Researcher: The target is an SCR-like protein from Trifolieae, and the sequence may be only one domain of it: MQKDDLINFCHQNMTLSGQCHESPSSKLHMDQSTFPLVTCFDVFNAKYGASAMTQKCTCQNLPQNKHICSCCINCVYTDGKSRC
The binder is an antibody Fv, a heavy-chain and light-chain pair, numbered straight along each chain: VH: QVQLVQSGAEVKKPGSSVKVSCKASGGTSRAVATSWVRQAPGQGLEWMGRIGTKKGETNYAQKFQGRVTITADKSTSTAYMELSSLRSEDTAVYYCARWELIFTGGYVFIVMNVWGQGTAVTVSS VL: DIQMTQSPSSLSASVGDRVTITCRASQSISYNLSWYQQKPGKAPKLLIYAASNLQSGVPSRFSGSGSGTDFTLTITSLQPEDFATYYCQQQTSNSLTFGQGTKVEIK

Folding the sequences together gives this model.
């Protein structure tokens, strides 16, 4: 395993309509999309697949009834510039 | 491409129940939920409820709360809608429709883009 | 519930005409509006999502605009195959609603 593989997780964002939904079972932070049937983790897994090893997802409300999902994924799926 | 195939037409008596099936074929990694929408003859579209793909959470339109039950069987990729205490006003075509994630330039949309062919249900004496 | 009101309820137009259908929400739904086309005996077909995004495979003569409470579907050069009923639909809550529909008849 190369040393860079251990630090090669990068921030990636995706924007959705609606507001973040707080999960009743979560104790750390909101990670649920405004479509209450999916989480930010689910959105990233659907986009990038399991190989991206999605982790540390957060949800932040934006103006105009939008929100942003931010997760750490393998940098090969990103521009590589915003390390986690 | 995902296809939704529904069960065949039904003729029912008032007071009975009907259960319509909706089988999905094709890749589903982007699937979020399945909705049921009905349309009475000459009328518009009316949303009845939905079931989430991952956890099976249901959400029903208030008009149908207490009469509609939506379920799914993941092993067969089939969703079901059961409507009880049928009345003549329930005569309609019943559609299933799938909600999917669409990814465009860093944006994500959740859209109802795949529809079944419809199941005609006639309620008559 | 959020009520969706379409205007007009029906219209008649010639091939080549520009057709405009409006949809008004009873409260702000931001950009969370879809447009569907339904031909007789067929399931609805998604045309526009998130107010202005054209679904794959839909002809470019269809376009959508608006935000908040007022939305418009435009067909810039009506074709014979555009004879159909058009529905708007909001998706911002657990209670989804459709407009009552606009029937487009071609002379």
């Amino acid at each position: 395993m190369q040393k860079d593989d251990l630090i090669n997780f990068c921030h990636q964002n995706m924007t959705l309509s609606g507001q973040c939904h707080e999960s009743p079972s979560s104790k750390l932070h909101m990670d649920q999309s405004t479509f209450p049937l999916v989480t930010c983790f689910d959105v990233f897994n659907a986009k990038y697949g399991a190989s991206a090893m999605t982790q540390k997802c957060t949800c932040q409300n934006l103006p105009q009834n939008k929100h942003i999902c931010s997760c750490c994924i393998n940098c090969v799926y990103t521009d590589g510039k915003s390390r986690c | 491409q995902v296809q939704l195939v529904q069960s065949g037409a039904e003729v029912k008596k008032p007071g009975s129940s009907v259960k319509v099936s909706c089988k999905a074929s094709g890749g589903t990694s982007r699937a979020v939920a399945t909705s049921w929408v009905r349309q009475a003859p000459g009328q518009g579209l009316e949303w009845m409820g939905r079931i989430g793909t991952k956890k099976g959470e249901t959400n029903y339109a208030q008009k149908f709360q207490g009469r509609v039950t939506i379920t799914a069987d993941k092993s067969t990729s089939t969703a079901y809608m059961e409507l009880s205490s049928l009345r003549s006003e329930d005569t309609a075509v019943y559609y299933c429709a799938r909600w999917e994630l669409i990814f465009t330039g860093g944006y994500v949309f959740i859209v109802m883009n795949v529809w079944g062919q419809g199941t005609a249900v006639t309620v008559s004496s | 519930d959020i009520q969706m009101t379409q205007s007009p309820s029906s219209l008649s137009a010639s091939v080549g005409d520009r057709v405009t259908i409006t949809c008004r929400a009873s409260q702000s739904i931001s950009y969370n509006l879809s447009w569907y086309q339904q031909k007789p005996g067929k399931a609805p077909k998604l045309l526009i999502y998130a107010a202005s995004n054209l679904q794959s495979g839909v002809p470019s003569r269809f376009s959508g605009s608006g935000s908040g409470t007022d939305f418009t579907l435009t067909i810039t050069s009506l074709q014979p195959e555009d004879f159909a009923t058009y529905y708007c639909q909001q998706q911002t809550s657990n209670s989804l609603t459709f407009g009552q529909g606009t029937k487009v008849e071609i002379k």
How does this starting design sit on the target?

Modeller: Mostly through its heavy-chain. In the predicted pose, CDR-H3 does the central work. Heavy-chain F103 lies against target M14, V43, A46 and K47, and V108 against target M14, L16 and V43. G106 and V108 both form backbone-to-backbone hydrogen bonds with target T15, which Y107 also contacts. In CDR-H1, V32 meets target V38. In CDR-H2, R50 meets target F35 and K54 meets target D42. The light-chain adds a hydrogen bond from N32 to target S17. None of this is measured: the poses are computed, and each effect is called from a structure prediction model's own score for the interface.

Researcher: Take heavy-chain G52L first. G52 is in CDR-H2 and has no lasting contact with the target. Better binder, worse binder, or equivalent?

Modeller: Worse binder, by prediction, so the starting design remains the reference. The model doesn't settle on a reliable position for L52, so there are no new contacts to read. A likely reason is size: leucine puts a bulky side chain where glycine has none.

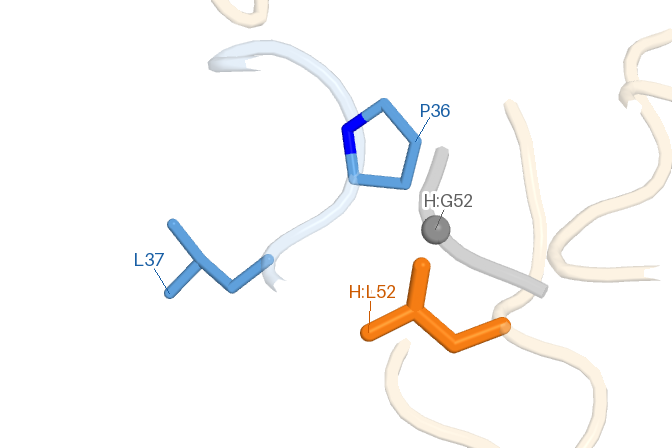
Close-up of heavy-chain G52L, with the old side chain in gray, the new one in orange and target residues P36 and L37 in blue. Dashes in these pictures mark polar contacts in a single prediction; some don't hold up in repeat predictions, and the text doesn't count them.

Researcher: Now heavy-chain V108S, in CDR-H3. V108 touches target M14, L16 and V43, and its backbone pairs with T15. Does predicted binding go up, down, or stay flat?

Modeller: Down, and by a large margin in the prediction. The reference is unchanged. The placement of S108 is too uncertain to interpret contact by contact. The probable cause is polarity: serine is small and polar, while the target side chains around V108 are largely greasy.

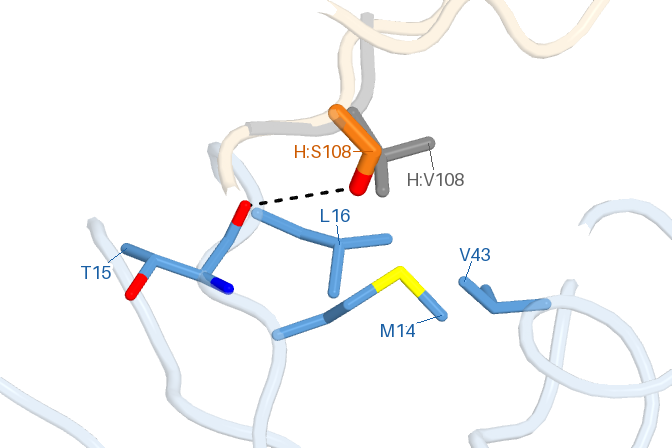
Close-up of heavy-chain V108S, with target residues M14, T15, L16 and V43.

Researcher: What about heavy-chain V108N at the same position, replacing the same valine contacts? Is binding preserved?

Modeller: No, it's predicted to be much reduced, and the reference stays. Again the model gives no dependable placement for the new side chain. Asparagine is larger than serine but also polar, so the shared loss suggests that this spot disfavors polarity, whatever the size.

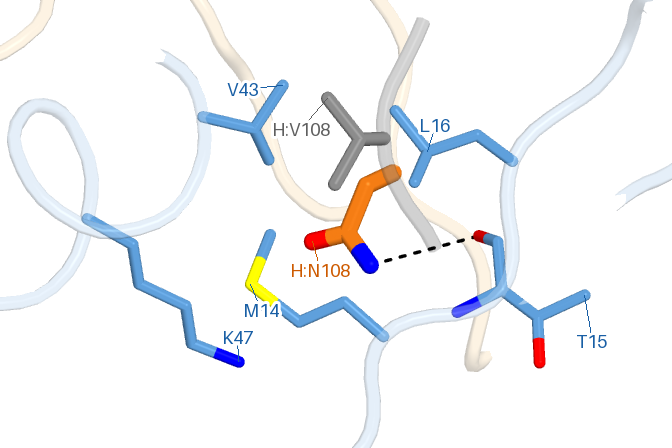
Close-up of heavy-chain V108N, with target residues M14, T15, L16, V43 and K47.

Researcher: Back to CDR-H2 with heavy-chain G52T, where the glycine makes no lasting contact. How does that evaluate: better, worse, or equivalent?

Modeller: Worse binder again, as predicted, and the reference holds. T52 makes no stable contact either, so the contact list doesn't explain the drop. Leucine and threonine differ in polarity, yet both lose here. What they share is a side chain bigger than glycine's, which may be what the loop tolerates poorly.

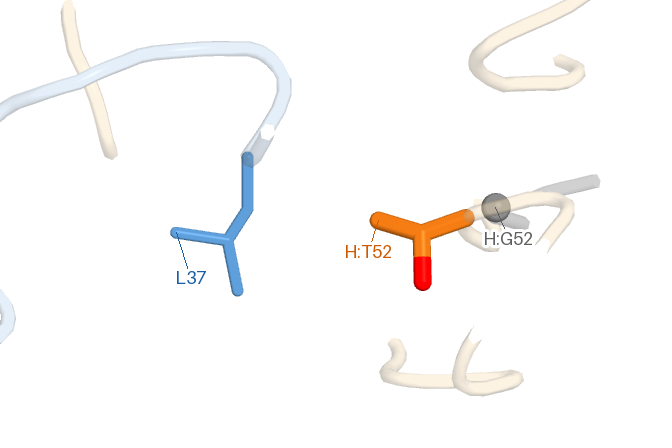
Close-up of heavy-chain G52T, with target residue L37.

Researcher: Staying in CDR-H2, consider heavy-chain K55Y. K55 has no steady partner on the target. Up, down, or flat?

Modeller: Up, in the prediction, so the design with Y55 becomes the reference. Y55 now rests against target P24, L37 and D42 and hydrogen-bonds to D42. The whole pose shifts as well, and heavy-chain I110 comes to touch target P36. Tyrosine probably suits the place because its ring can cover greasy surface while its hydroxyl engages an acidic neighbor.

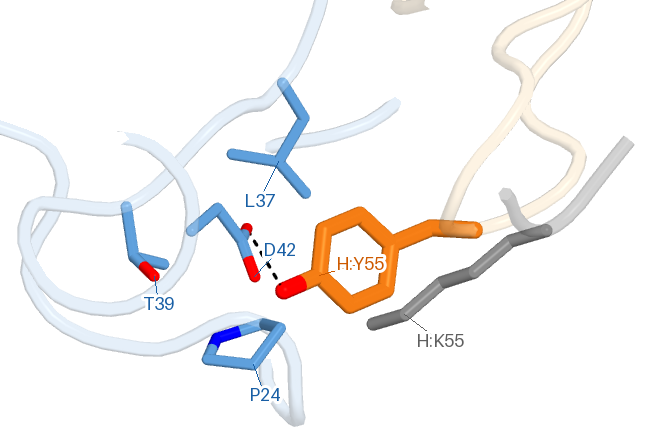
Close-up of heavy-chain K55Y, with target residues P24, L37, T39 and D42.

Researcher: Next, two heavy-chain mutations together: E57L in CDR-H2 and I110Y in CDR-H3. In the reference, E57 touches target M30, F35 and L37 and hydrogen-bonds to the backbone of L37, while I110 lies on target P36. Is binding preserved?

Modeller: Yes, essentially preserved by the model's estimate, so neither mutation is carried forward. L57 keeps only the contact with target L37, and Y110 moves from P36 to V38. Elsewhere, heavy-chain K54 gains a salt bridge with target D42. Gains and losses may offset each other, but the pair can't show what either mutation does alone.

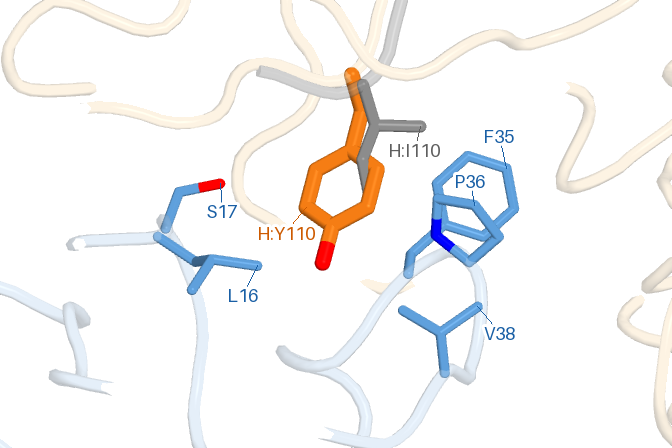
Close-up of heavy-chain I110Y, from the trial that pairs it with E57L, with target residues L16, S17, F35, P36 and V38.

Researcher: Over to the light-chain and S30Y, in CDR-L1. S30 has no lasting contact. Better binder, worse binder, or equivalent?

Modeller: Better binder, by prediction, and the reference now carries light-chain Y30 alongside heavy-chain Y55. Y30 lies against target Q64 and N65, which the serine doesn't engage. The simplest reading is reach: a large aromatic side chain covers surface that a small one leaves open.

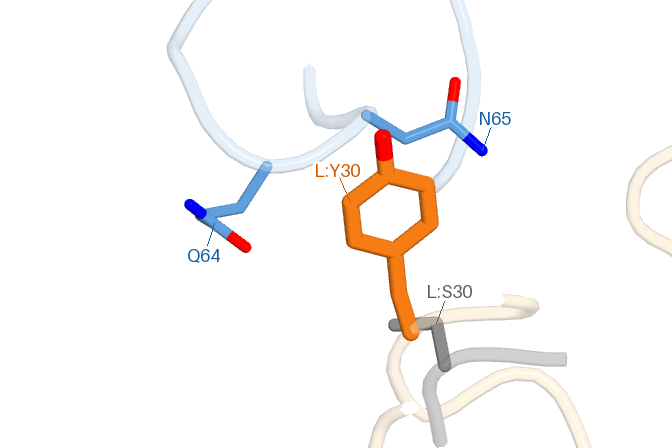
Close-up of light-chain S30Y, with target residues Q64 and N65.

Researcher: Two light-chain mutations in CDR-L3 now, S93L with L96I. S93 only grazes target F35, and L96 sits against the same phenylalanine. Up, down, or flat?

Modeller: Flat, as computed, and the reference stays. L93 still does no more than graze target F35, and I96 loses its steady contact there. Heavy-chain I110 picks up F35, while heavy-chain V32 lets go of target P36. This looks like one greasy contact traded for another, with no separate verdict on either mutation.

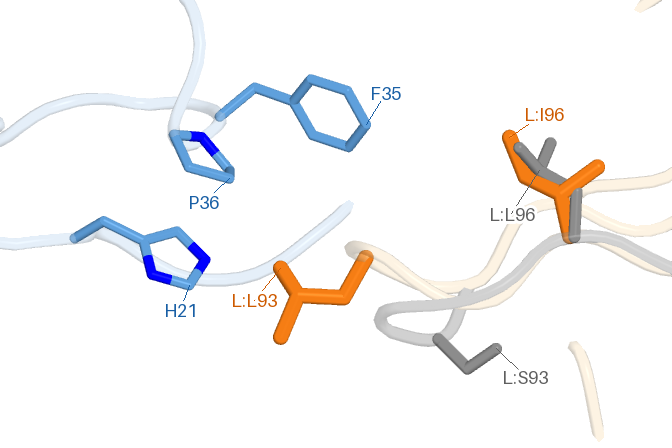
Close-up of light-chain S93L and L96I, the old binder laid onto the new pose, with target residues H21, F35 and P36.

Researcher: Then heavy-chain E57K, which reverses a charge in CDR-H2. In this reference, E57 touches target L37. Is binding preserved?

Modeller: Yes, essentially preserved in the prediction, with no change of reference. K57 makes only a marginal contact with target P36, and heavy-chain V32, A33 and I110 all lose their contacts with that proline. The contacts alone would suggest a cost, so they don't explain the even result. Position 57 simply seems tolerant.

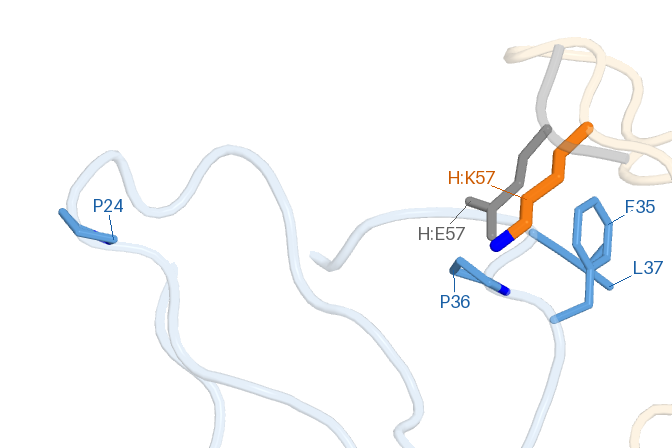
Close-up of heavy-chain E57K, with target residues P24, F35, P36 and L37.

Researcher: In CDR-H3, try heavy-chain Y107S. Y107 lies against target T15. How does it evaluate?

Modeller: Equivalent, the model predicts, and the reference keeps its tyrosine. S107 has only a slight contact with T15. Losing a large ring at so little cost suggests that the tyrosine's side chain contributes little here.

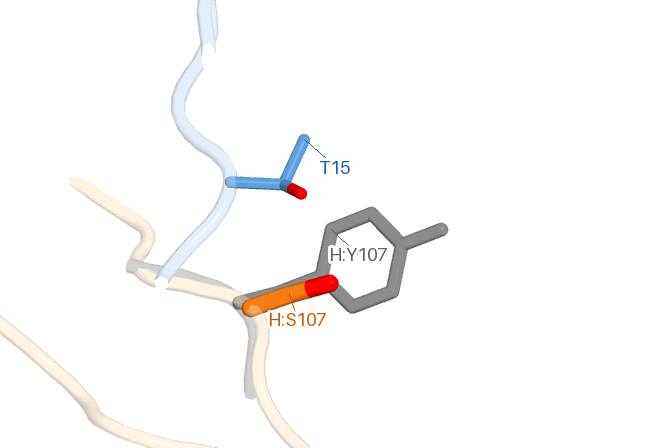
Close-up of heavy-chain Y107S, with target residue T15.

Researcher: Now heavy-chain V32F in CDR-H1 together with Y107N in CDR-H3. V32 touches target P36 and V38, and Y107 touches T15. Up, down, or flat?

Modeller: Down, by prediction, so the reference stands. F32 contacts target F35 and V38 but no longer P36, and N107 just brushes T15. Heavy-chain I110 gains F35 and light-chain Y31 gains target S17 and K66, while heavy-chain Y55 loses its packing against D42. That last loss may matter, but the trial doesn't separate the two mutations.

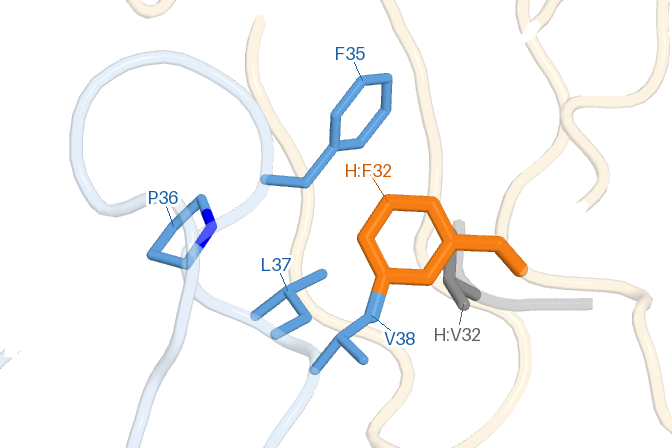
Close-up of heavy-chain V32F, from the trial that pairs it with Y107N, with target residues F35, P36, L37 and V38.

Researcher: Light-chain S93T comes next, in CDR-L3, where S93 makes only slight contact with target F35. Is binding preserved?

Modeller: Yes, essentially preserved, according to the model, and the reference is unchanged. T93 touches target Q32, S33, T34 and F35, and its side chain hydrogen-bonds to the backbone of Q32 and S33. That is a visibly richer set of contacts with no predicted gain, and the contacts don't say why.

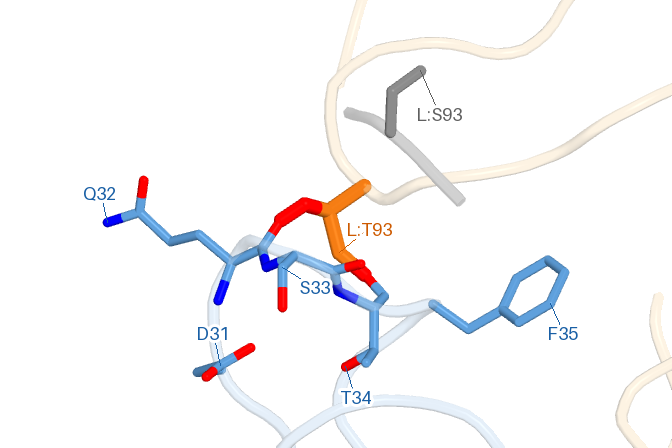
Close-up of light-chain S93T, the old binder laid onto the new pose, with target residues D31, Q32, S33, T34 and F35.

Researcher: Consider a neighboring heavy-chain pair in CDR-H3, G106L with Y107E. G106 shares a backbone-to-backbone hydrogen bond with target T15, and Y107 lies against T15. Better, worse, or equivalent?

Modeller: Better binder, as predicted, and both mutations enter the reference. L106 keeps the backbone bond and adds contacts with target Q12 and M14. E107 only skims T15 and K66. Nearby, heavy-chain F103 gains target V43, and the backbone of G105 hydrogen-bonds to K47. The added greasy contact from L106 is a plausible source of the gain, but the two mutations are never tested apart.

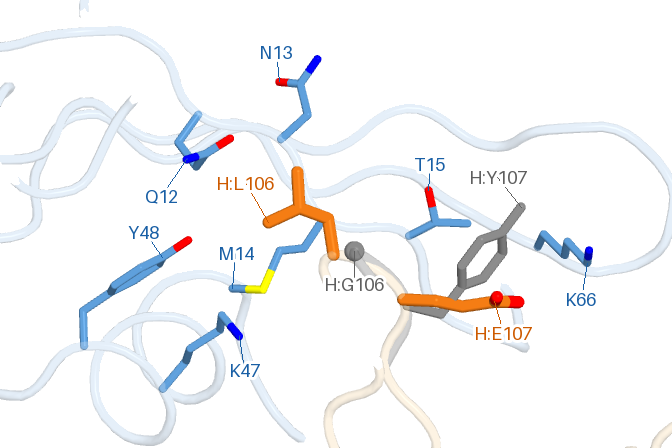
Close-up of heavy-chain G106L and Y107E, with target residues Q12, N13, M14, T15, K47, Y48 and K66.

Researcher: Also in CDR-H3, heavy-chain L101Y. L101 sits against target V43. Up, down, or flat?

Modeller: Flat, in the prediction, so L101 stays in the reference. Y101 touches both V43 and A46, and light-chain S93 gains a backbone-to-backbone hydrogen bond with target S33. Against that, heavy-chain V32 loses V38, F103 loses V43 and I110 loses P36. The larger ring's extra contact is probably balanced by what slips elsewhere.

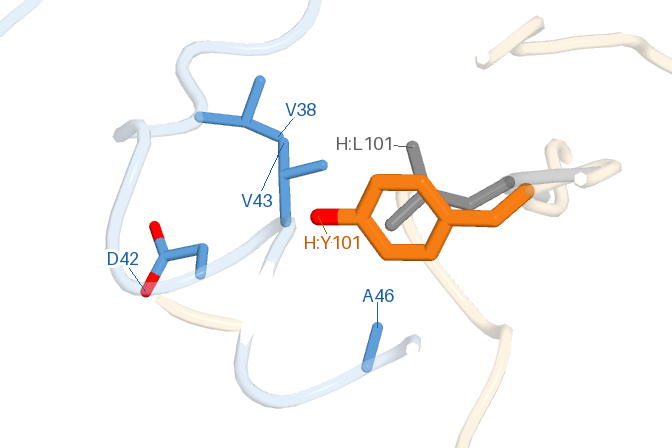
Close-up of heavy-chain L101Y, with target residues V38, D42, V43 and A46.

Researcher: And heavy-chain L101V with light-chain N94Y? L101 touches target V43, and N94, in CDR-L3, only skims Q32 and F35. Is binding preserved?

Modeller: No, it's predicted to be reduced, and the reference is kept. Neither V101 nor Y94 holds a steady contact, and heavy-chain F103 loses V43 too. Valine's shorter side chain may not reach V43, but the pairing leaves the blame unassigned.

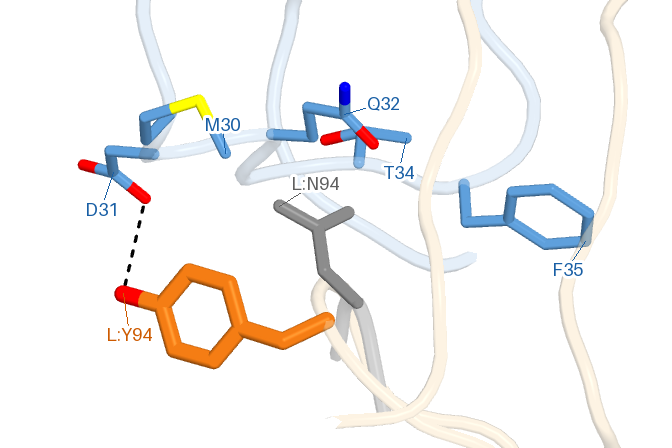
Close-up of light-chain N94Y, from the trial that pairs it with heavy-chain L101V, with target residues M30, D31, Q32, T34 and F35.

Researcher: Which design stands as the overall best?

Modeller: The reference carrying heavy-chain K55Y, G106L and Y107E plus light-chain S30Y. It is predicted to be far better than the start, with a confidently modelled interface, though whether it really binds is unknown. Its sequence: VH: QVQLVQSGAEVKKPGSSVKVSCKASGGTSRAVATSWVRQAPGQGLEWMGRIGTKYGETNYAQKFQGRVTITADKSTSTAYMELSSLRSEDTAVYYCARWELIFTGLEVFIVMNVWGQGTAVTVSS VL: DIQMTQSPSSLSASVGDRVTITCRASQSIYYNLSWYQQKPGKAPKLLIYAASNLQSGVPSRFSGSGSGTDFTLTITSLQPEDFATYYCQQQTSNSLTFGQGTKVEIK

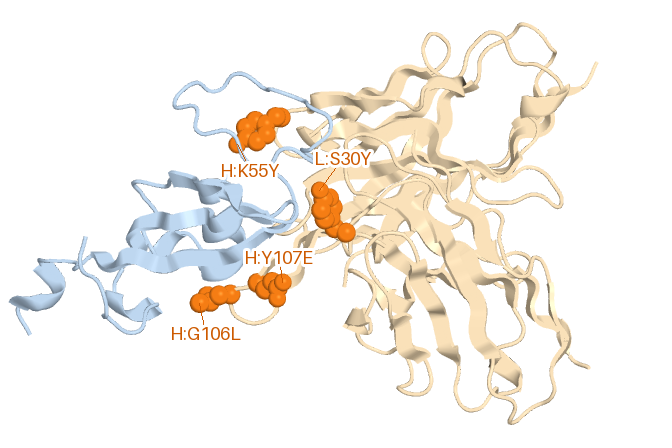
The whole final complex, with the target in pale blue, the binder in pale orange and the side chains that differ from the start as orange spheres.

Researcher: What, then, does this target want from a binder?

Modeller: The predictions favor a greasy CDR-H3 core against target M14, L16, V43 and A46. Heavy-chain V108 is its clearest requirement: both polar replacements are predicted to be far worse. F103 also sits in this core, though no trial changes it. Leucine at 106 looks favorable, but only alongside E107. Position 107 itself accepts serine with little change.

In CDR-H2, the predictions favor tyrosine at 55, close to target L37 and D42, and glycine at 52, where both larger side chains lose. K54 complements the acidic D42, but it is untested. Position 57 tolerates lysine, and also leucine when paired with I110Y.

On the light-chain, a large aromatic at 30 is favored over target Q64 and N65. Position 93 accepts threonine without gaining from it.

What to avoid, then, is polarity at heavy-chain 108 and bulk at 52. Be wary of V32F with Y107N, and of L101V with light-chain N94Y: each pair is predicted to be worse, with the cause unresolved. And don't just count contacts, because several trials here gain or lose them with no predicted change in binding.